Target, group 1 truncated hemoglobin from Pseudomonadota: MSNALKVLLACTLLAGGCAQSVQSPQSLYAELGGQAGIDRIVDGLLWEIAEDAEIRALFADTDIQRFRNKLAEQLCAVSDGPCVYTGDSMRETHRHLAVTSAQFNRLVDDLIRVMERERIATGAQNALLQRLAAMRGDIVAE

Starting antibody Fv, with heavy (HC) and light (LC) chains each numbered sequentially: VH: EVQLVESGGGLVKPGGSLRLSCAASGYTDLYYINHWVRQAPGKGLEWIGYIFPYPGYTHYNEKFKTRFTISVDKAKNSAYLQMNSLRAEDTAVYYCTRQHIFNKDPWYWGQGTLVTVSS VL: DIQMTQSPSSLSASVGDRVTITCRASEDKKISVAWYQQKPGKVPKLLIYDTSHRRTGVPSRFSGTGSGTDYTLTISSLQPEDVATYFCQQYDKFRLTFGQGTKLEIK

A model of the two together, with the target as the first chain:
Amino acid sequence: MSNALKVLLACTLLAGGCAQSVQSPQSLYAELGGQAGIDRIVDGLLWEIAEDAEIRALFADTDIQRFRNKLAEQLCAVSDGPCVYTGDSMRETHRHLAVTSAQFNRLVDDLIRVMERERIATGAQNALLQRLAAMRGDIVAE
Amino acid sequence: EVQLVESGGGLVKPGGSLRLSCAASGYTDLYYINHWVRQAPGKGLEWIGYIFPYPGYTHYNEKFKTRFTISVDKAKNSAYLQMNSLRAEDTAVYYCTRQHIFNKDPWYWGQGTLVTVSS
Amino acid sequence: DIQMTQSPSSLSASVGDRVTITCRASEDKKISVAWYQQKPGKVPKLLIYDTSHRRTGVPSRFSGTGSGTDYTLTISSLQPEDVATYFCQQYDKFRLTFGQGTKLEIK
Repeated sequence: MSNALKVLLACTLLAGGCAQSVQSPQSLYAELGGQAGIDRIVDGLLWEIAEDAEIRALFADTDIQRFRNKLAEQLCAVSDGPCVYTGDSMRETHRHLAVTSAQFNRLVDDLIRVMERERIATGAQNALLQRLAAMRGDIVAE
Repeated sequence: EVQLVESGGGLVKPGGSLRLSCAASGYTDLYYINHWVRQAPGKGLEWIGYIFPYPGYTHYNEKFKTRFTISVDKAKNSAYLQMNSLRAEDTAVYYCTRQHIFNKDPWYWGQGTLVTVSS
Repeated sequence: DIQMTQSPSSLSASVGDRVTITCRASEDKKISVAWYQQKPGKVPKLLIYDTSHRRTGVPSRFSGTGSGTDYTLTISSLQPEDVATYFCQQYDKFRLTFGQGTKLEIK
């Protein structure tokens, strides 16, 4: 048995001990504060939308409890939380609303404002926004 | 049918404190902005501030911000106005009013409760 | 905050007259305006919301118009029961400001 093999065994043993302290990566759901954090984000967004004269008309006569619950499910599912989205497709939900690119950008700005107020870490905000960006084509009419 | 009933008004001496209540009934959801508004005798309406109970955002007219605090008890469907360091000029009828955040016809008013600040 | 300057402060008119009350907003932006009627010892009664929408049960002689800085309540044919004080209210961003009021009397 060669001396090279004994050296290889010694290096393997020394490398193994340092990895034991690695924390499990948190999901985006956990980084948003779990269900309670998502509820705060969604309720804060409703407040921002209702305050925003440029887009509040899109939500006139909305069943707000149903809308709020479906949005919370969607953010939970999109963030890899333990939720299943049970609402209509985003394309069908938005087909009759005629949301413009400008209105969509305001909704994104309102969402960012809420996440800043709720002290969501910038990395988590960016990750959520990136995942929601895939839905833009289903929301914006143009 | 949504109804708002204010209570807790009465006579109080200058420097005193008073807590007003606004009880709501007929609610199907809690997505209302809860405002307090007052009207001194023979005067116009003056906005005090609001609370949005989910998640608890408050905003005040700067005039009242240091002496008045708005709160809610979500379980009782009630809003409150805590008034401290009361002065004679705080004599008014105090109204609670609610603004539904999305409905086109958003406004609901209580009947008001009288606060009199006098020695 | 957006201030609402209401005019006139009082007016006197005859039954059947067309009456106009104006509120001017301190900022030229998209806002919502409500109009209230208040009789002595009573709570303000909502007449008009969202600038031009008459509340259910309000007589059709009441109408609201406006945009930008200028907002108007019109009573097309004044009735004896319309004697009251009238207020405008803006509610942009949930911050309320009220006009000073217009006391309406019959000649």

All structures and outcomes here are computed rather than measured, with each effect judged by comparing predicted interfaces.

## Trial 1: HC 31 and 100

After replacements HC Tyr31 to Trp and HC His100 to Asp, the predicted interface is less stable than that of the starting design, which remains the baseline. HC Tyr31 hydrogen-bonds to target Asp43 and Arg68 and rests against Leu46 and Ile64, while HC His100 grazes target Ile64. The variant cannot be placed reliably, so contacts do not reveal which replacement is responsible.

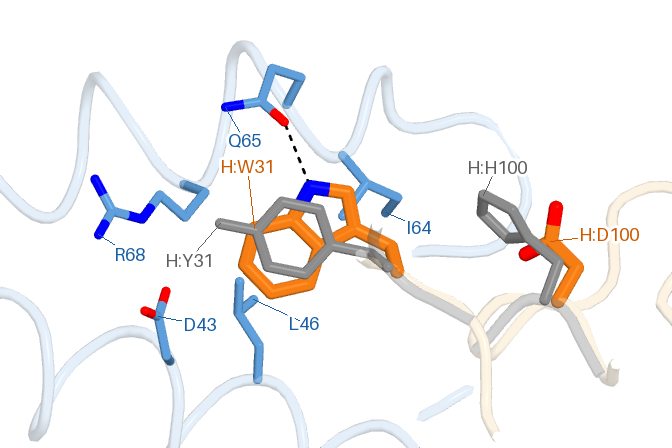
HC Tyr31 to Trp and His100 to Asp, old side chains gray and new ones orange, with target Asp43, Ile64 and Arg68 in blue. Throughout, dashed lines are the polar contacts of just the one model drawn; a bond that most other predictions lack is treated as absent in the text.

## Trial 2: HC 101 and 103

The model says HC Ile101 to Leu with HC Asn103 to Arg strengthens the interface, and both enter the baseline. Leucine preserves isoleucine's nonpolar contacts with target Leu46 and Ala50 and its backbone hydrogen bond to Arg56. Asparagine only brushes target Arg56, whereas the longer arginine reaches Ala60. HC Phe102 also gains a backbone hydrogen bond to target Arg56, suggesting that the pair seats this loop, CDR-H3, more closely.

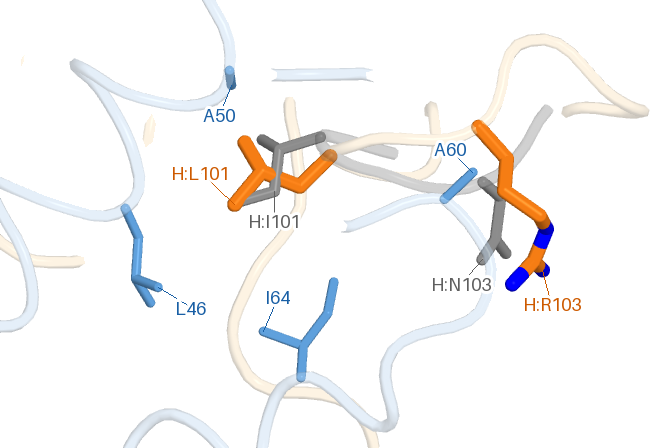
HC Ile101 to Leu and Asn103 to Arg, with target Leu46, Ala50 and Ala60.

## Trial 3: HC 31 and 101

Modelled with the target, the variant carrying HC Tyr31 to Phe and HC Leu101 to Asp seems a far weaker binder, so the baseline stays. No dependable pose emerges. Phenylalanine lacks the hydroxyl for bonding to target Asp43 and Arg68, and aspartate would bring a charge against nonpolar Leu46 and Ala50. Either could contribute.

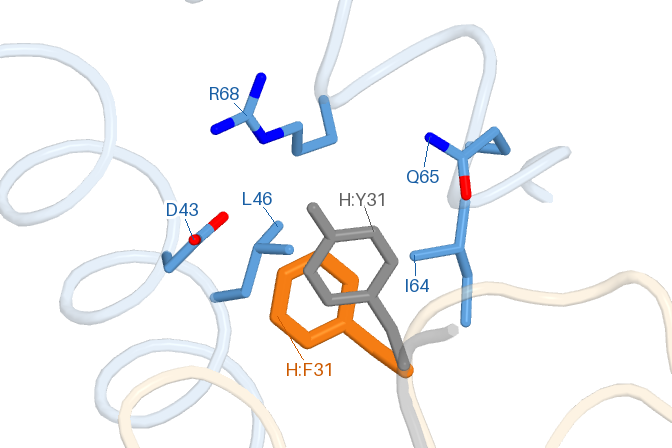
HC Tyr31 to Phe, with the variant laid onto the earlier pose beside target Asp43, Leu46 and Arg68.

## Trial 4: HC 54 and 57

The interface after HC Tyr54 to Asn and HC Tyr57 to Glu is predicted to be less stable, and neither is kept. Asparagine hardly reaches target Asp43, where the ring had rested. Glutamate retains contact with target Trp47 but loses Gly44 and Arg117, and HC Tyr31 loses both hydrogen bonds. New packing on target Trp47 from neighbouring binder residues apparently cannot make up for two missing rings.

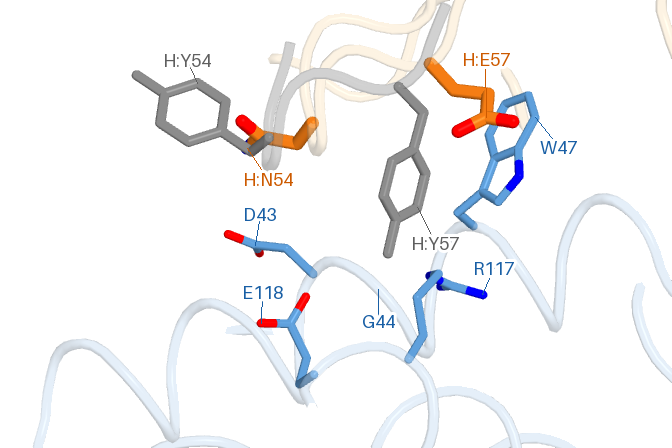
HC Tyr54 to Asn and Tyr57 to Glu, with target Asp43, Trp47 and Arg117.

## Trial 5: HC 29 and 52

According to the model, HC Asp29 to Phe with HC Phe52 to Tyr greatly weakens the interface, so the baseline holds. Beforehand, HC Asp29 skims target Ile64 and HC Phe52 lies against target Trp47. An added hydroxyl might fit poorly there, but the variant's placement is too uncertain to show a cause.

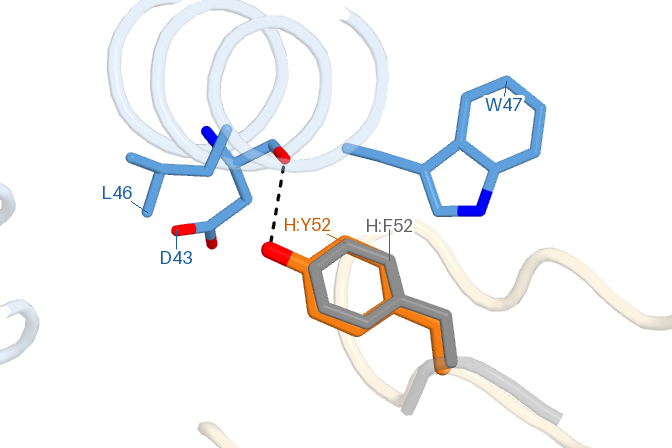
HC Phe52 to Tyr, with target Asp43, Leu46 and Trp47.

## Trial 6: HC 104 and LC 94

With HC Lys104 to Pro and LC Phe94 to Met, the modelled variant seems a stronger binder and becomes the baseline. Flexible methionine adds target Trp47 to the contacts with Ala50 and Glu51. Proline, like lysine, scarcely meets target Arg56, but it removes a nearby positive charge and may stiffen the loop. HC Arg103 gains a salt bridge to target Asp61. These gains seem to outweigh losing both backbone hydrogen bonds to target Arg56 and the contact between HC Pro55 and target Asp43.

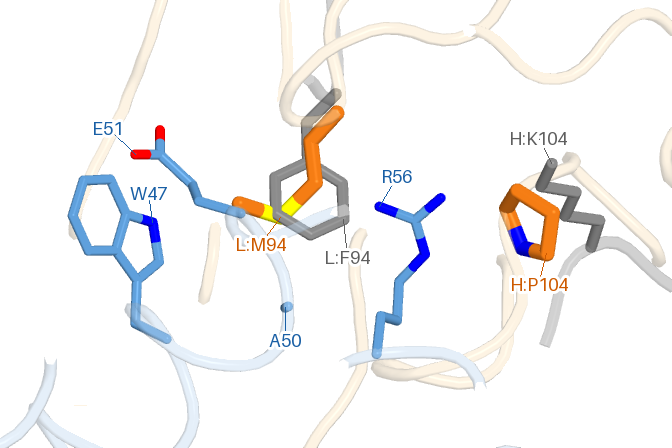
LC Phe94 to Met and HC Lys104 to Pro, with target Trp47, Ala50, Glu51 and Arg56.

## Trial 7: HC 31 and 102

After HC Tyr31 to Ile and HC Phe102 to Trp, the computed interface is less stable, and the baseline is unchanged. Isoleucine touches only target Ile64 and Arg68 and makes neither of tyrosine's hydrogen bonds. Tryptophan keeps phenylalanine's hydrophobic partners, adds target Arg56, Thr62 and Phe67, and bonds to the Leu46 backbone. Either the loss at HC 31 dominates or the larger ring fits less well than its contacts suggest.

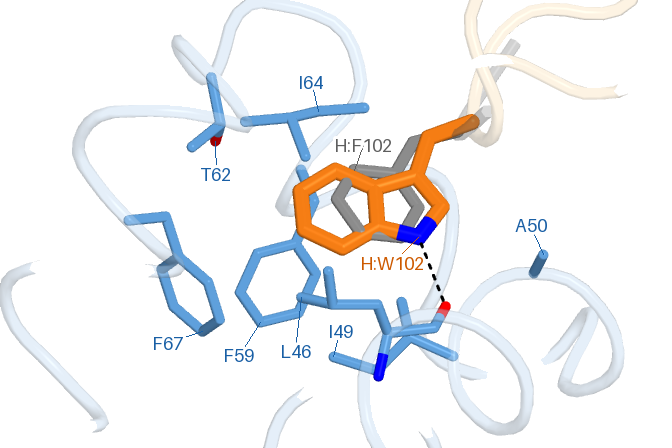
HC Phe102 to Trp, with target Leu46, Ile49, Phe59, Ile64 and Phe67.

## Trial 8: HC 31 and 100

The model finds that HC Tyr31 to Asn with HC His100 to Val weakens the interface sharply, and both are dropped. Asparagine retains only target Ile64 from tyrosine's broad footprint. In this baseline, histidine bonds to the target Thr62 backbone and leans on Ile64, while valine makes no lasting contact. The HC Arg103 salt bridge also disappears. The smaller side chains probably leave this surface poorly covered.

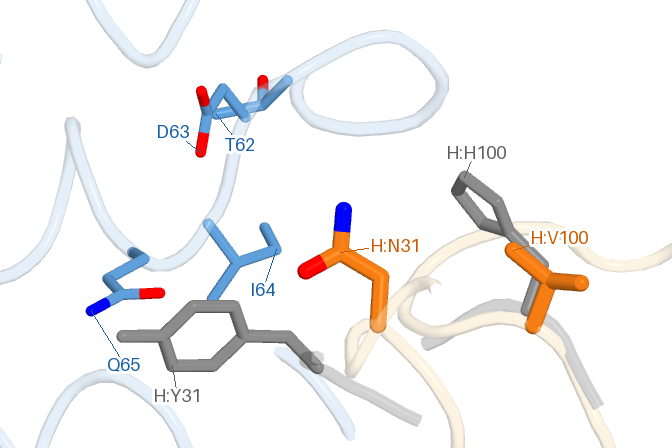
HC Tyr31 to Asn and His100 to Val, with the old binder laid onto the new pose beside target Thr62 and Ile64.

## Trial 9: HC 57 and LC 30

The variant with HC Tyr57 to Trp and LC Lys30 to Tyr appears a much weaker binder in the modelled complex and is set aside. Tryptophan still meets target Trp47 but lacks the hydrogen bond to Arg117. LC Tyr30 trades a salt bridge with target Glu54 for contact with Ala53, and HC Tyr50 stops bonding to target Trp47. Bulkier rings with no compensating polar contacts may explain the decline.

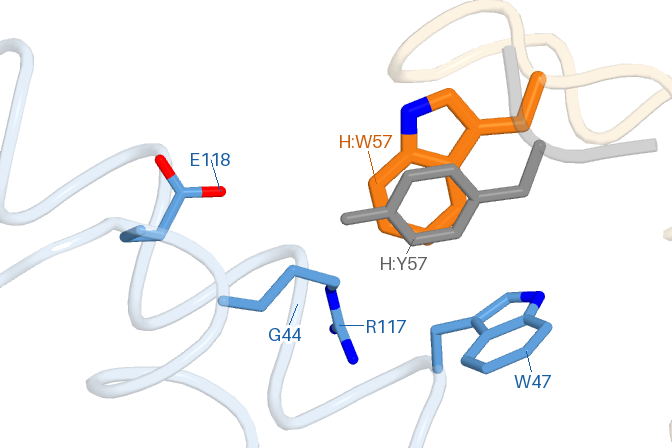
HC Tyr57 to Trp, with target Gly44, Trp47 and Arg117.

## Trial 10: HC 50 and LC 94

The interface after HC Tyr50 to Ile and LC Met94 to Arg is expected to be far less stable, so the baseline stands. Isoleucine loses the hydrogen bond to target Trp47 and hardly touches it. Arginine gives up target Ala50 but bonds to the Trp47 backbone and forms salt bridges with Glu48 and Glu51. These may not repay the lost ring and the cost of burying charge, especially as HC Asp29 now approaches the likewise negative target Asp63.

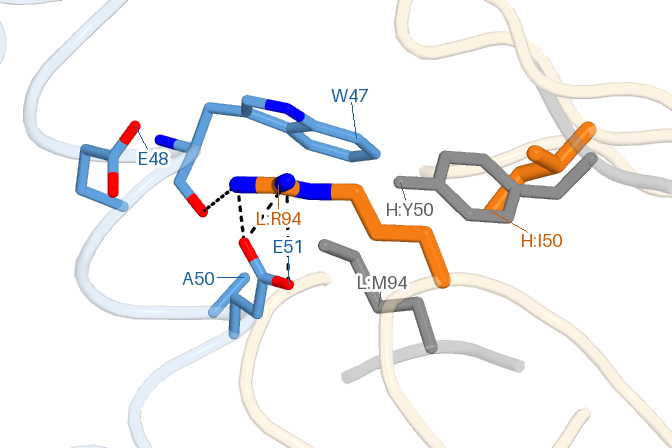
LC Met94 to Arg and HC Tyr50 to Ile, with target Trp47, Glu48 and Glu51.

## Trial 11: HC 31 and 52

The model says HC Tyr31 to His with HC Phe52 to Leu weakens the interface, and neither carries forward. Histidine bonds to target Gln65 instead of Asp43 and Arg68, and no longer covers Asp43 or Leu46. Leucine keeps phenylalanine's contact with target Trp47. The shorter reach at HC 31 may matter, as may HC Asp29 nearing target Asp63 and the loss of hydrogen bonds from HC Tyr50 and HC Arg103.

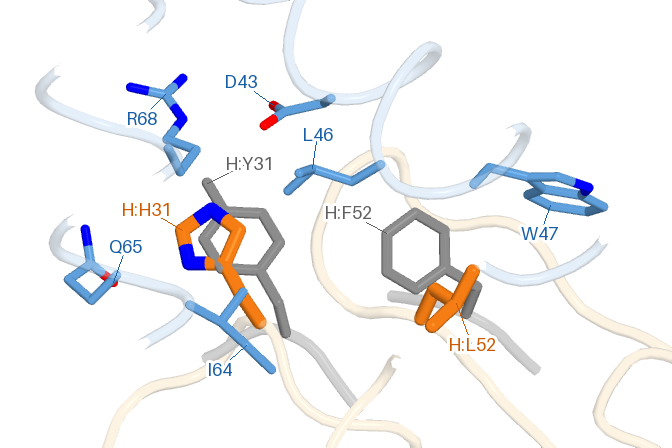
HC Tyr31 to His and Phe52 to Leu, with target Asp43, Trp47 and Gln65.

## Trial 12: HC 30 and 52

Modelled in complex, the variant with HC Leu30 to Tyr and HC Phe52 to Trp seems a far weaker binder, leaving the baseline in place. Leucine's faint contact with target Gln65 gives way to no steady contact. Tryptophan reaches target Leu46 as well as Trp47, but hydrogen bonds from HC Tyr31 to target Asp43 and HC Tyr50 to target Trp47 vanish. The added bulk may disturb its neighbours.

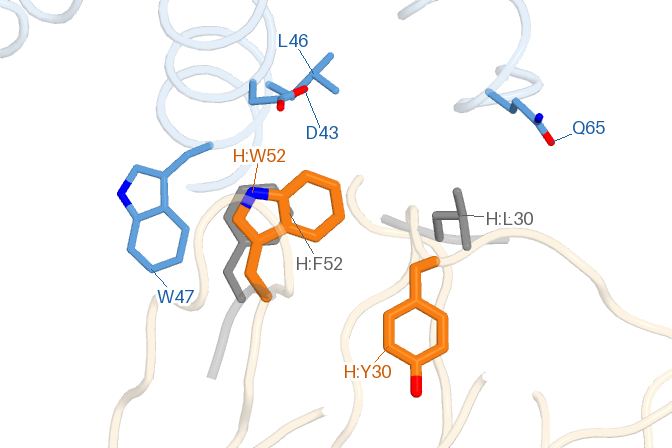
HC Phe52 to Trp and Leu30 to Tyr, with target Leu46, Trp47 and Gln65.

## Trial 13: HC 31 and 55

After HC Tyr31 to Trp and HC Pro55 to Leu, the predicted interface is more stable, and both join the baseline. Tryptophan spans target Asp43, Leu46, Ile64 and Arg68 as tyrosine does, but hydrogen-bonds to Gln65 instead. Leucine reaches target Asp43, where proline has no steady contact, and HC Tyr54 gains a hydrogen bond to that aspartate. HC Ile33 and HC Tyr50 settle against target Trp47, although HC Tyr50 and HC Tyr57 lose their hydrogen bonds. The same tryptophan fares worse in trial 1, so the accompanying replacement or the baseline probably makes the difference.

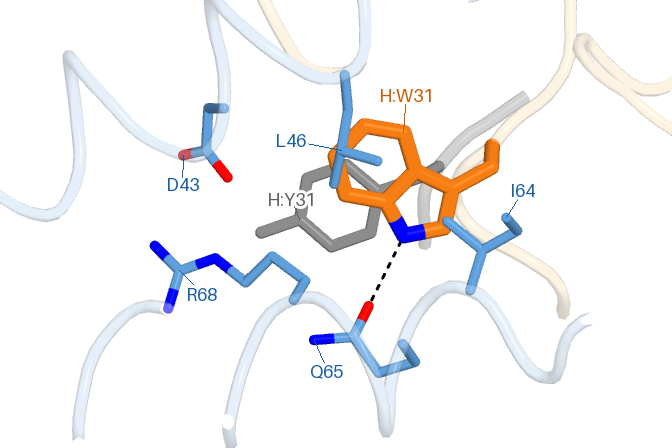
HC Tyr31 to Trp, with target Asp43, Leu46, Ile64, Gln65 and Arg68.

## Trial 14: HC 50 and 55

In the model, HC Tyr50 to Arg with HC Leu55 to Trp greatly weakens the interface, and the baseline is retained. Arginine loses tyrosine's contact with target Trp47, while tryptophan shifts from target Asp43 onto Trp47. HC Ile33 and HC Leu101 also leave that ring, suggesting that the nonpolar cluster around it is disrupted.

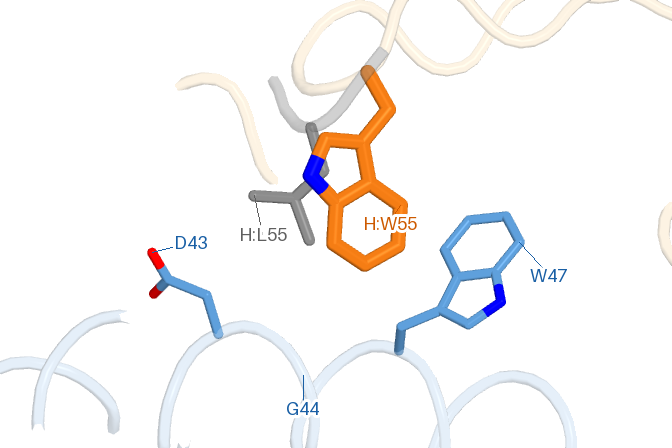
HC Leu55 to Trp, with target Asp43, Gly44 and Trp47.

## What the predictions favor

The best design comes from trial 13 and is predicted to bind far better than the start. It carries HC Trp31, Leu55, Leu101, Arg103 and Pro104, plus LC Met94.

Final sequence: VH: EVQLVESGGGLVKPGGSLRLSCAASGYTDLWYINHWVRQAPGKGLEWIGYIFPYLGYTHYNEKFKTRFTISVDKAKNSAYLQMNSLRAEDTAVYYCTRQHLFRPDPWYWGQGTLVTVSS VL: DIQMTQSPSSLSASVGDRVTITCRASEDKKISVAWYQQKPGKVPKLLIYDTSHRRTGVPSRFSGTGSGTDYTLTISSLQPEDVATYFCQQYDKMRLTFGQGTKLEIK

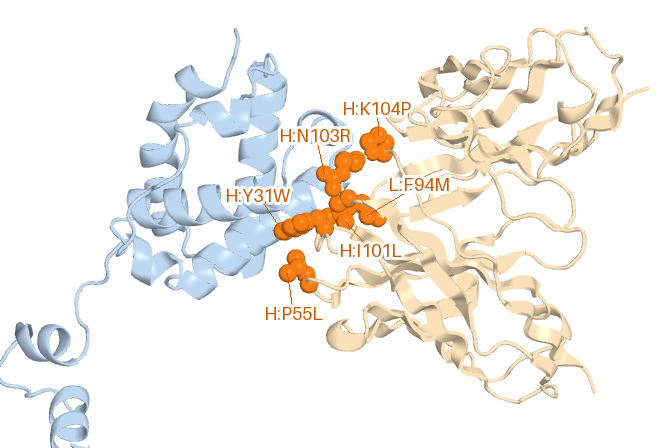
The final complex, target pale blue and binder pale orange, with side chains that differ from the start as orange spheres.

The predictions favor broad aromatic and nonpolar coverage. HC Phe102 occupies the patch formed by target Leu46, Ile49, Ala50, Phe59 and Ile64. Target Trp47 is surrounded by rings at HC 50, 52 and 57 and nonpolar chains at HC 33, HC 101 and LC 94. HC 31 does best with a large ring that can hydrogen-bond, Tyr or Trp, stretching from target Asp43 to Arg68. HC Tyr54 and HC Leu55 also cover target Asp43, while HC Arg103 and HC Pro104 suit CDR-H3.

The predictions disfavor variants that shrink HC 31, replace the rings at HC 50, 52 or 57, or put charge into this nonpolar core, even when new contacts appear. Because every replacement comes paired with another, these preferences for single positions remain inferences.